User: How does a small binder hold on to a helical surface where charged side chains crowd around a few nonpolar ones? The target is the plasmid transfer protein TraA from an unclassified Embleya, possibly just one domain of it, and the binder is an 85-residue miniprotein.

Target sequence: MSNPILGDTELITDVALREYCDRARKAFRLLAIELNVSAEELQAFLKEVPDPPAGSGFSPSHKRARLIAGHVRTAADASQHAAASMVRAWRSFERQYELEMNPTKKKSARAFGFEGN

Starting binder: MSREERFAVYQSVDNVVEEAQDRGASEEELDEALIRRFSQMASELSEGGPDGPSRKRSAKVFLRAARPYLSPEAQRVLVRLYERL

Structure prediction before any mutation:
């Protein structure tokens, strides 16, 4: 009943795997952009909060804003790392299964069927 | 920096990655392509006038977007280029 963010296609073909990796990469990229925009906006708003009283033990608002927005930027960076990992996942599959994906490249040796052969 | 400007920088990185992936580029070729695009962007932004903070800010966004795709060596190169802006 759930609607998975990346769809519910089974990853049982090379075409399905490529489409999944590409869909995931693009989703993580969009999330990274949104989180970076949110971090910038959050920092801008929070730095305008009046500074706390002297002796309170709290940092000035610009420092507090930078700290909090920094955590949101870390989430954005993690999302971009996830996007890069999806590229590496497809690239690794492509490299490891080069023969199966390109049987004409090795037809003098052996040819197996992959989707589209 | 506006949302549109930030999106354009991320899109620029993604375009390089997609193009490299489509042609089967090696990790080293992707590193070189990303560094080249960074240099082009930094150069183009500075030509327009006294908008130095905008150039540095756009370069920082590019660095953040590209860094996960880069080898450790290429990351150091890009950081060094960024620090010189």
């Amino acid at each position: 009943m759930s609607n998975p963010i990346l769809g519910d296609t089974e990853l049982i073909t090379d075409v399905a795997l490529r489409e999944y990796c590409d869909r995931a990469r693009k989703a993580f990229r969009l999330l990274a952009i949104e989180l970076n925009v949110s971090a910038e906006e959050l920092q801008a708003f929070l730095k305008e909060v009046p500074d706390p009283p002297a002796g309170s033990g709290f940092s000035p608002s610009h420092k507090r804003a930078r700290l909090i927005a920094g955590h949101v930027r870390t989430a954005a960076d993690a999302s971009q790392h996830a996007a890069a990992s999806m590229v590496r996942a497809w690239r690794s599959f492509e490299r490891q299964y080069e023969l199966e994906m390109n049987p004409t490249k090795k037809k003098s040796a052996r040819a197996f069927g992959f989707e589209g052969n | 920096m506006s949302r549109e400007e930030r999106f354009a920088v991320y899109q620029s990185v993604d375009n390089v990655v997609e193009e490299a992936q489509d042609r089967g580029a090696s990790e080293e070729e992707l590193d070189e392509a990303l560094i080249r695009r960074f240099s082009q962007m930094a150069s183009e932004l500075s030509e327009g006038g006294p908008d130095g903070p905008s150039r540095k800010r756009s370069a920082k966004v590019f660095l953040r977007a590209a860094r996960p795709y880069l080898s450790p060596e290429a990351q150091r190169v890009l950081v060094r280029l960024y620090e010189r802006l």

Advisor: It has to cover nonpolar surface while finding partners for the polar groups it takes away from water. Here the binder's first and third helices face the target's helices. All structures are computed, so every effect on binding is a prediction rather than a measurement.

User: What happens in the first helix on changing arginine 6 to isoleucine?

Advisor: Predicted affinity increases greatly. Arg6 forms a salt bridge with the target's Glu40, whereas Ile6 rests against the target's Val37. An exposed ion pair competes with water and often earns little, so covering nonpolar surface is probably worth more here. This candidate becomes the current lead.

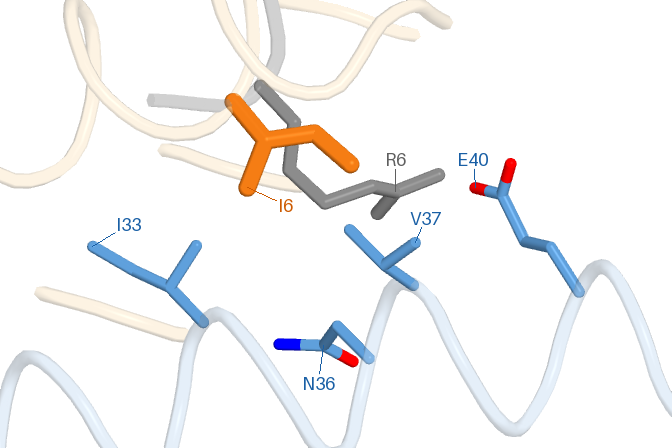
Arginine 6 to isoleucine beside the target's Ile33, Asn36, Val37 and Glu40, with the old side chain gray, the new one orange and target residues blue. Throughout, dashed lines are the polar contacts of just the one model drawn; only those that persist from model to model count as bonds in the text.

User: And glutamate 27 to aspartate, in the second helix?

Advisor: Predicted binding is essentially unchanged. Glu27 only grazes the target's Arg91, while Asp27 forms a salt bridge with it, and the binder's Ser26 gains a backbone hydrogen bond to the same arginine. These peripheral contacts bring no evident benefit, and the lead keeps Glu27.

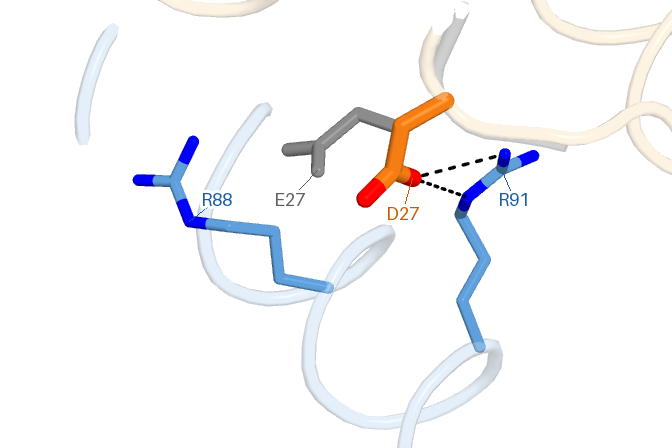
Glutamate 27 to aspartate, with the target's Arg88 and Arg91.

User: Back in the first helix, what about glutamate 18 to asparagine?

Advisor: Predicted affinity stays about level. The binder's Glu18 pairs with the target's Arg25 and Lys26 but also lies near the target's negatively charged Asp22. Asn18 hydrogen-bonds to Arg25, so losing both attraction and repulsion may roughly cancel. The binder's Gln21 also shifts from the target's Val87 to Trp90. The lead stands.

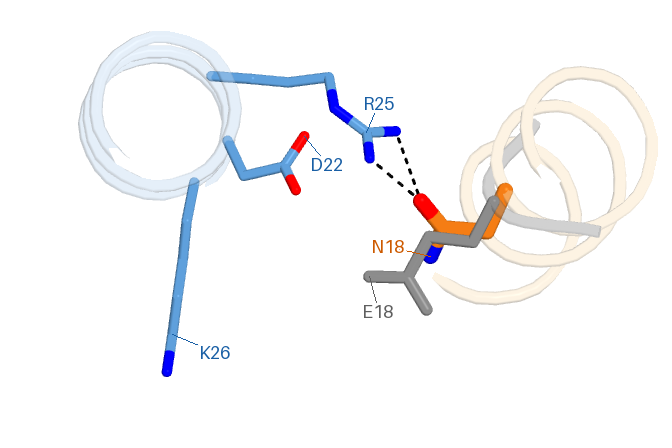
Glutamate 18 to asparagine, near the target's Asp22, Arg25 and Lys26.

User: How does glutamate 18 to isoleucine compare?

Advisor: It too leaves predicted binding about the same. Ile18 leans on the target's Arg25 in place of the charged interactions, and the binder's Gln21 loses touch with the target's Val87. The charge at position 18 appears dispensable, but the substitution is not carried forward.

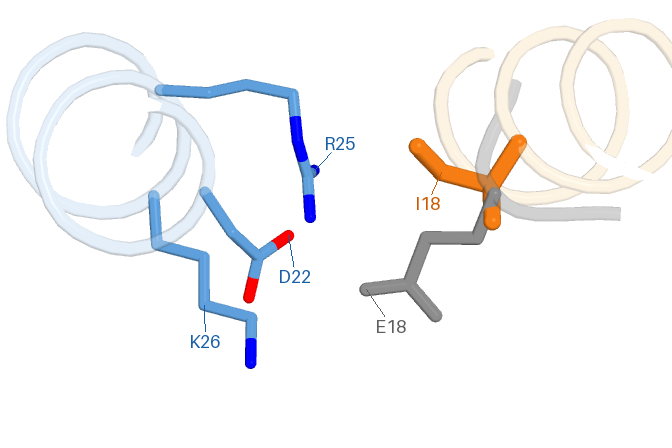
Glutamate 18 to isoleucine, with the target's Asp22, Arg25 and Lys26.

User: What does glutamine 21 to leucine do, farther along that helix?

Advisor: It is expected to enhance affinity. Both side chains touch the target's Val87, but leucine offers a hydrocarbon where glutamine offers an amide, plausibly a better match for valine. The binder's Glu18 also loses its salt bridge to the target's Arg25 and its closeness to the target's Asp22. Leu21 joins Ile6 in the current lead.

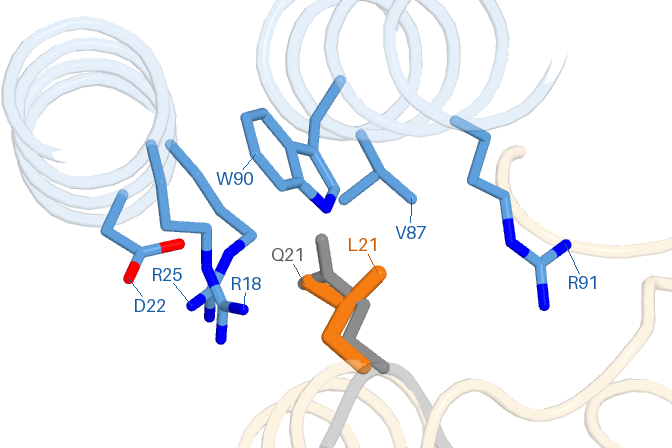
Glutamine 21 to leucine, among the target's Arg18, Asp22, Arg25, Val87, Trp90 and Arg91.

User: In the third helix, how does alanine 65 to glutamine fare?

Advisor: Predicted affinity is lower. Gln65 keeps alanine's backbone hydrogen bond to the target's Gln80 and adds side-chain contact with it, while the binder's Tyr10 reaches the target's Ala32. Those additions don't explain the decline, though a longer side chain may crowd this close approach. Ala65 stays.

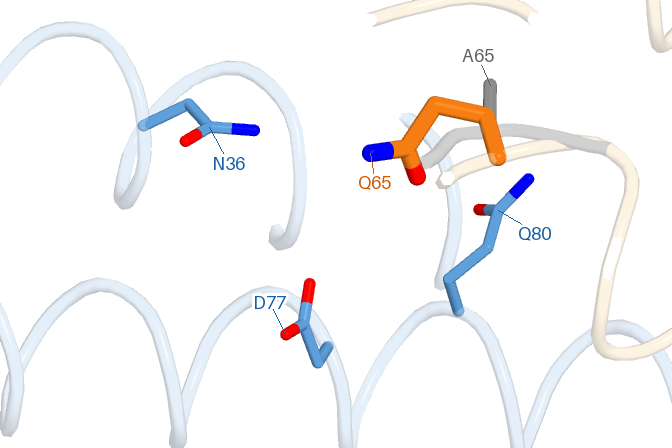
Alanine 65 to glutamine, with the target's Asn36, Asp77 and Gln80.

User: What about tyrosine 69 to leucine, a turn later?

Advisor: Predicted binding is improved. Tyr69 lies across the target's Ala83, Ala84 and Val87, and the smaller Leu69 retains Ala84 and Val87. Elsewhere, the binder's Ile6 reaches the target's Ile33, Tyr10 meets Ala32, and Met1 gains a backbone hydrogen bond to Glu40, although Leu21 leaves Val87. Replacing the ring may let the whole binder settle more snugly. The current lead now carries Leu69 too.

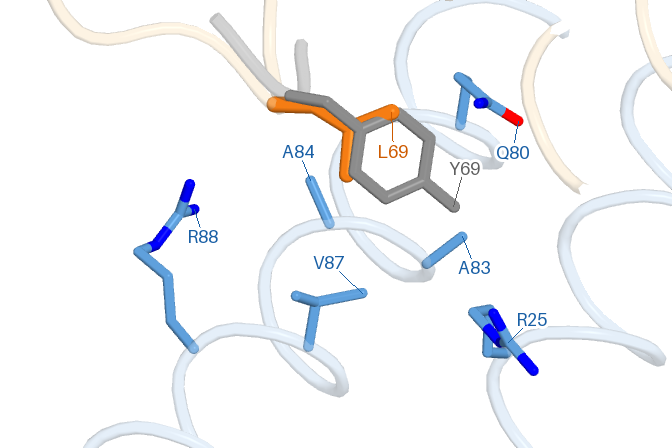
Tyrosine 69 to leucine, facing the target's Gln80, Ala83, Ala84, Val87 and Arg88.

User: What is the effect of arginine 64 to lysine, in the same helix?

Advisor: Predicted affinity decreases. Arg64 forms a salt bridge with the target's Asp77, hydrogen-bonds to Asn36 and the backbone of Arg73, and lies against Arg73 despite their like charges. Lys64 keeps only the salt bridge, and the binder's Ile6 and Pro68 also lose contacts. Arginine's flat guanidinium group can bridge several partners, which charge alone apparently cannot replace. Arg64 remains.

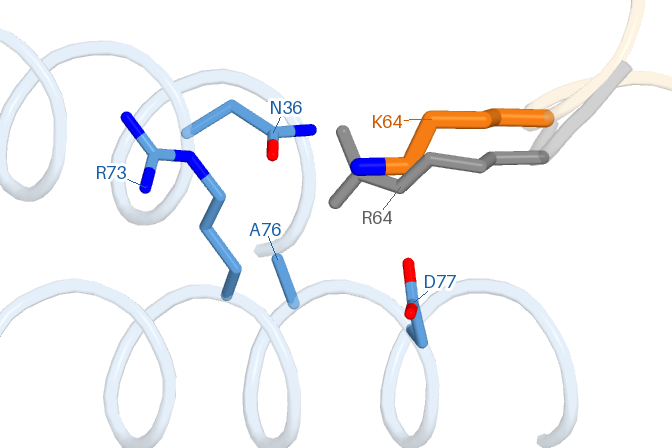
Arginine 64 to lysine, with the target's Asn36, Arg73, Ala76 and Asp77.

User: And alanine 65 to methionine?

Advisor: That is computed to be strongly unfavorable. Met65 keeps the backbone hydrogen bond to the target's Gln80 and presses against both Gln80 and Arg29. However, the binder's Tyr10 loses the target's Gln80, Ile6 loses Ile33, and Met1 loses Glu40. The extra bulk seems to displace the first helix, so the lead retains alanine.

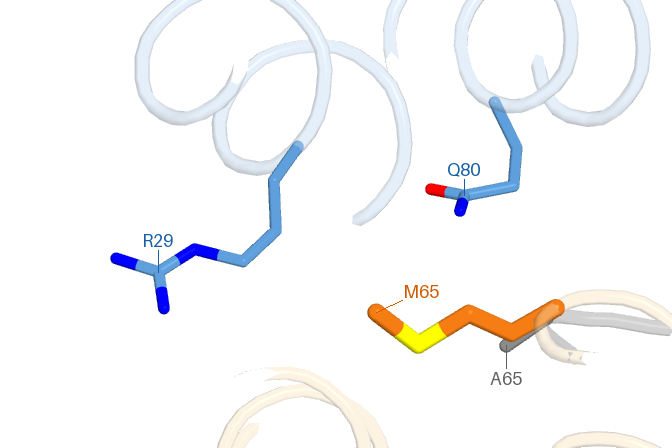
Alanine 65 to methionine, beside the target's Arg29 and Gln80.

User: Where does glutamate 18 to glutamine come out?

Advisor: Predicted affinity is much the same. In the current lead, Glu18 has a salt bridge with the target's Lys26, and Gln18 replaces it with hydrogen bonds to the target's Arg25 and Lys26. A neutral amide seems to serve about as well as the acid. Glu18 is kept.

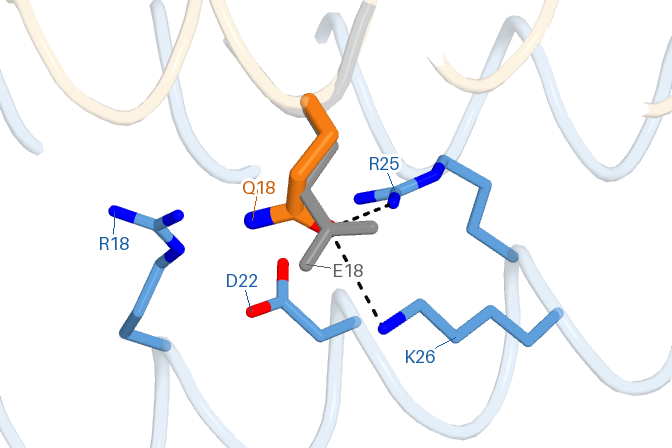
Glutamate 18 to glutamine, near the target's Arg18, Asp22, Arg25 and Lys26.

User: In the loop after the first helix, what about serine 26 to valine?

Advisor: This is expected to reduce affinity. Val26 preserves serine's backbone hydrogen bond to the target's Arg91, but the binder's Arg64 loses its bond to the target's Asn36, and Pro68 leaves Ala84. The local contact doesn't account for the result, though a branched side chain may alter the loop and shift the helices. Ser26 stays.

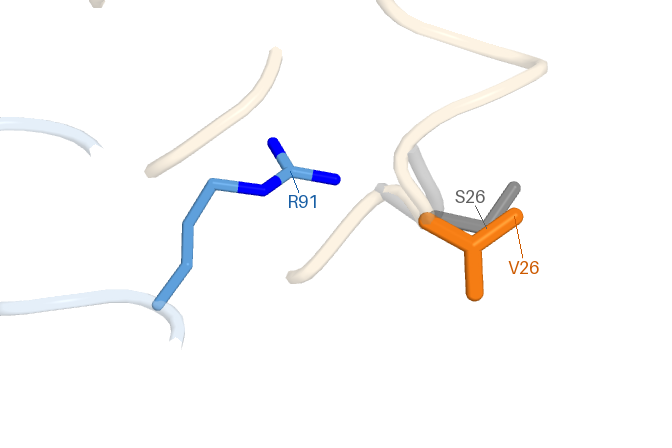
Serine 26 to valine, with the target's Arg91.

User: Does glutamine 11 to asparagine, in the first helix, make a difference?

Advisor: Predicted binding is practically unchanged. Either amide hydrogen-bonds to the target's Arg29, so the shorter reach seems sufficient. The binder's Met1 loses its backbone bond to the target's Glu40 at no apparent cost. The lead keeps Gln11.

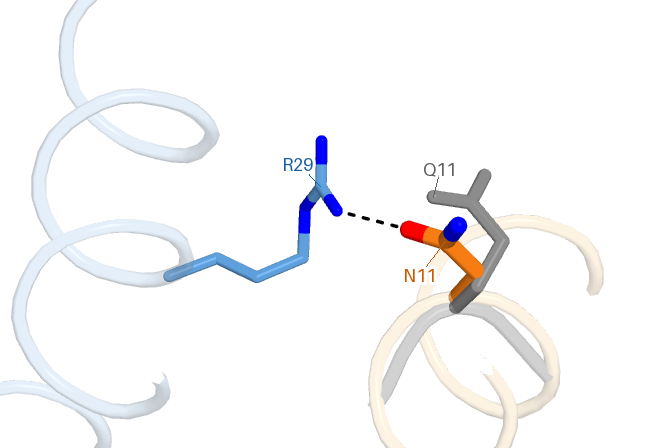
Glutamine 11 to asparagine, with the target's Arg29.

User: What happens with glutamate 18 to tryptophan?

Advisor: Predicted affinity decreases sharply. Trp18 gives up the salt bridge with the target's Lys26 and lies against Arg25. The binder's Val17 loses that arginine, Ile6 loses the target's Asn36, and Ser26 loses its bond to Arg91. Since asparagine, isoleucine and glutamine are all tolerated, the large ring is a likelier cause than the missing charge. The candidate is set aside.

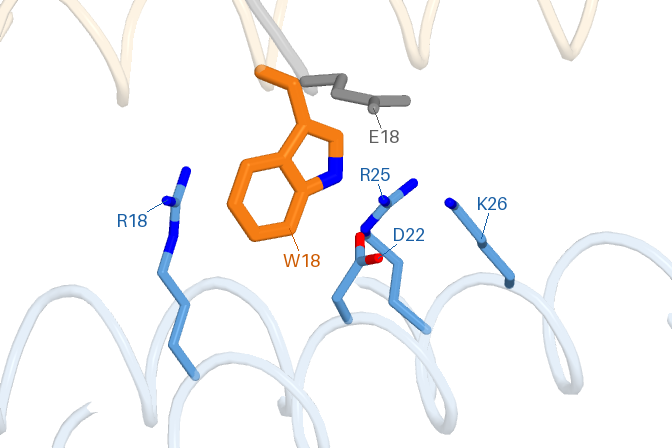
Glutamate 18 to tryptophan, among the target's Arg18, Asp22, Arg25 and Lys26.

User: How does alanine 65 to glutamine behave now that the lead has Leu69?

Advisor: Predicted binding is greatly reduced. Gln65 touches the target's Gln80, but this time the backbone hydrogen bond is gone. The binder's Ile6 also loses the target's Ile33, and Arg64 loses Asn36. Together with the methionine result, this suggests little room at position 65, perhaps even less in this lead. Alanine is retained.

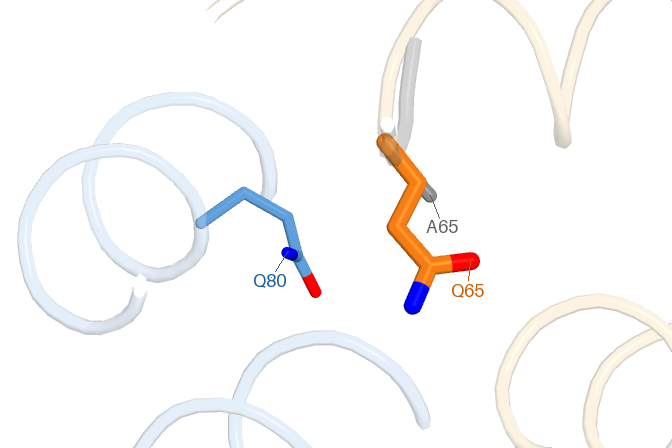
Alanine 65 to glutamine, against the target's Gln80.

User: And tyrosine 10 to glutamine, midway along the first helix?

Advisor: The substitution is computed to be unfavorable. Tyr10 spans the target's Arg29, Ala32, Ile33 and Gln80 and hydrogen-bonds to Asn36. Gln10 only touches Ile33 and hydrogen-bonds to Gln80. The binder's Phe7 gains the target's Leu30, but Ile6 loses Asn36 and Val37. The broad ring probably fills space that glutamine cannot, and Tyr10 stays.

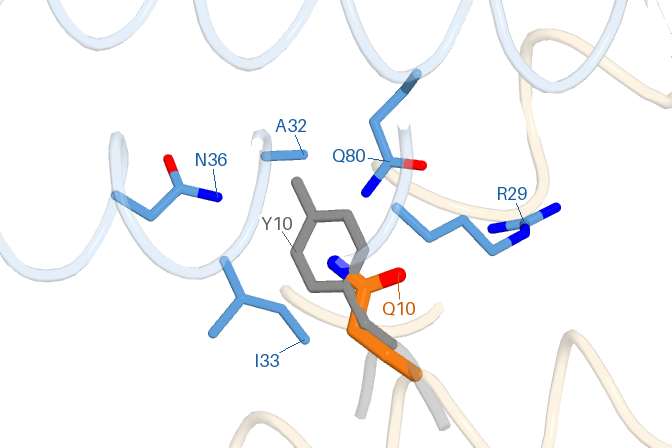
Tyrosine 10 to glutamine, with the target's Arg29, Ala32, Ile33, Asn36 and Gln80.

User: What does serine 26 to isoleucine do?

Advisor: Predicted affinity is much lower. Ile26 loses serine's backbone hydrogen bond and only brushes the target's Arg91, while the binder's Pro68 leaves the target's Ala84. Valine and isoleucine both branch next to the backbone, and the larger fares worse, suggesting that this loop accommodates such bulk poorly. The lead keeps serine.

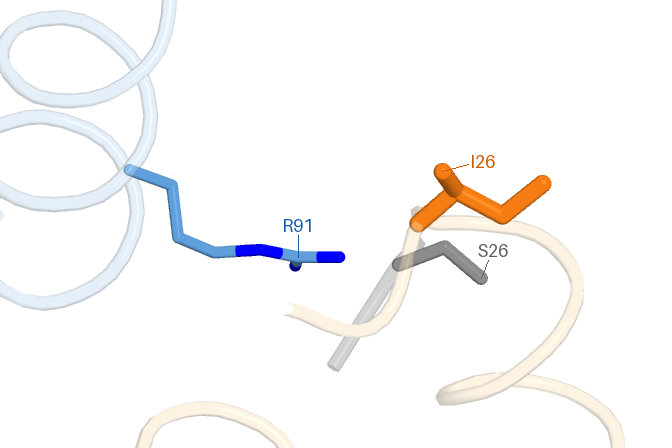
Serine 26 to isoleucine, near the target's Arg91.

User: What about leucine 69 to alanine?

Advisor: It is expected to reduce affinity substantially. Leu69 covers the target's Ala84 and Val87, but the alanine candidate has no reliably modeled binding position, so its contacts are unknown. A methyl group is presumably too short to cover that patch. Leu69 remains.

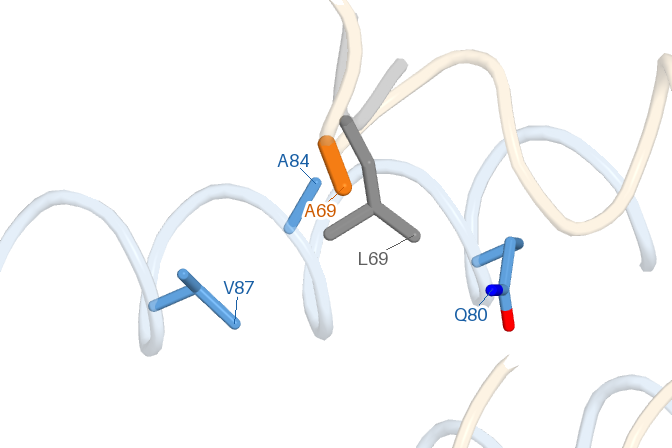
Leucine 69 to alanine, overlaid on the earlier design's pose, with the target's Gln80, Ala84 and Val87.

User: Which design comes out best overall?

Advisor: It is the one combining arginine 6 to isoleucine, glutamine 21 to leucine and tyrosine 69 to leucine. Its predicted affinity is far higher than the starting binder's, and its interface is modeled with confidence.

Final binder: MSREEIFAVYQSVDNVVEEALDRGASEEELDEALIRRFSQMASELSEGGPDGPSRKRSAKVFLRAARPLLSPEAQRVLVRLYERL

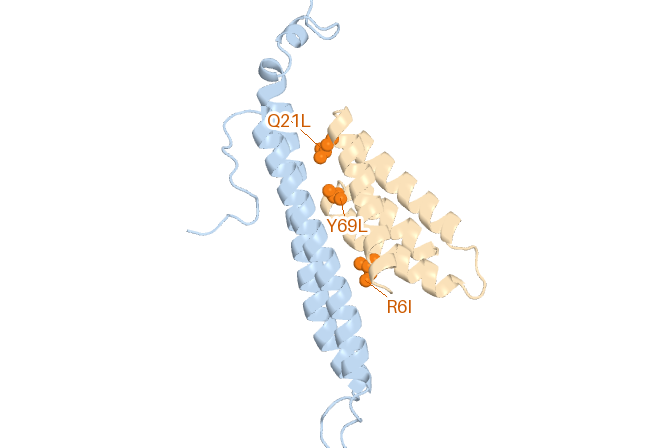
The whole final complex, with the target pale blue, the binder pale orange and the side chains that differ from the start as orange spheres.

User: So what does this target want from a binder?

Advisor: The predictions favor medium-sized aliphatic side chains at its nonpolar patches: isoleucine at binder position 6 against the target's Ile33 and Val37, and leucine at 69 against Ala84 and Val87. Leucine is also favored at 21, where it ends up beside the target's Arg91. Between the patches, they favor tyrosine at 10, spanning two target helices, and arginine at 64, linking the target's Asn36, Arg73 and Asp77. The binder's Asp14 pairs with the target's Arg25 and Arg29, though no candidate tests its importance.

Small residues are preferred at binder positions 65 and 26, where alanine and serine meet the target's Gln80 and Arg91 through the backbone. Positions 11, 18 and 27 accept modest changes without predicted gain. The things to avoid are long side chains at 65, branched ones at 26, tryptophan at 18, lysine at 64, glutamine at 10 and alanine at 69. Across this site, predicted affinity appears to depend more on side chains that fit the available space than on extra salt bridges at its edges.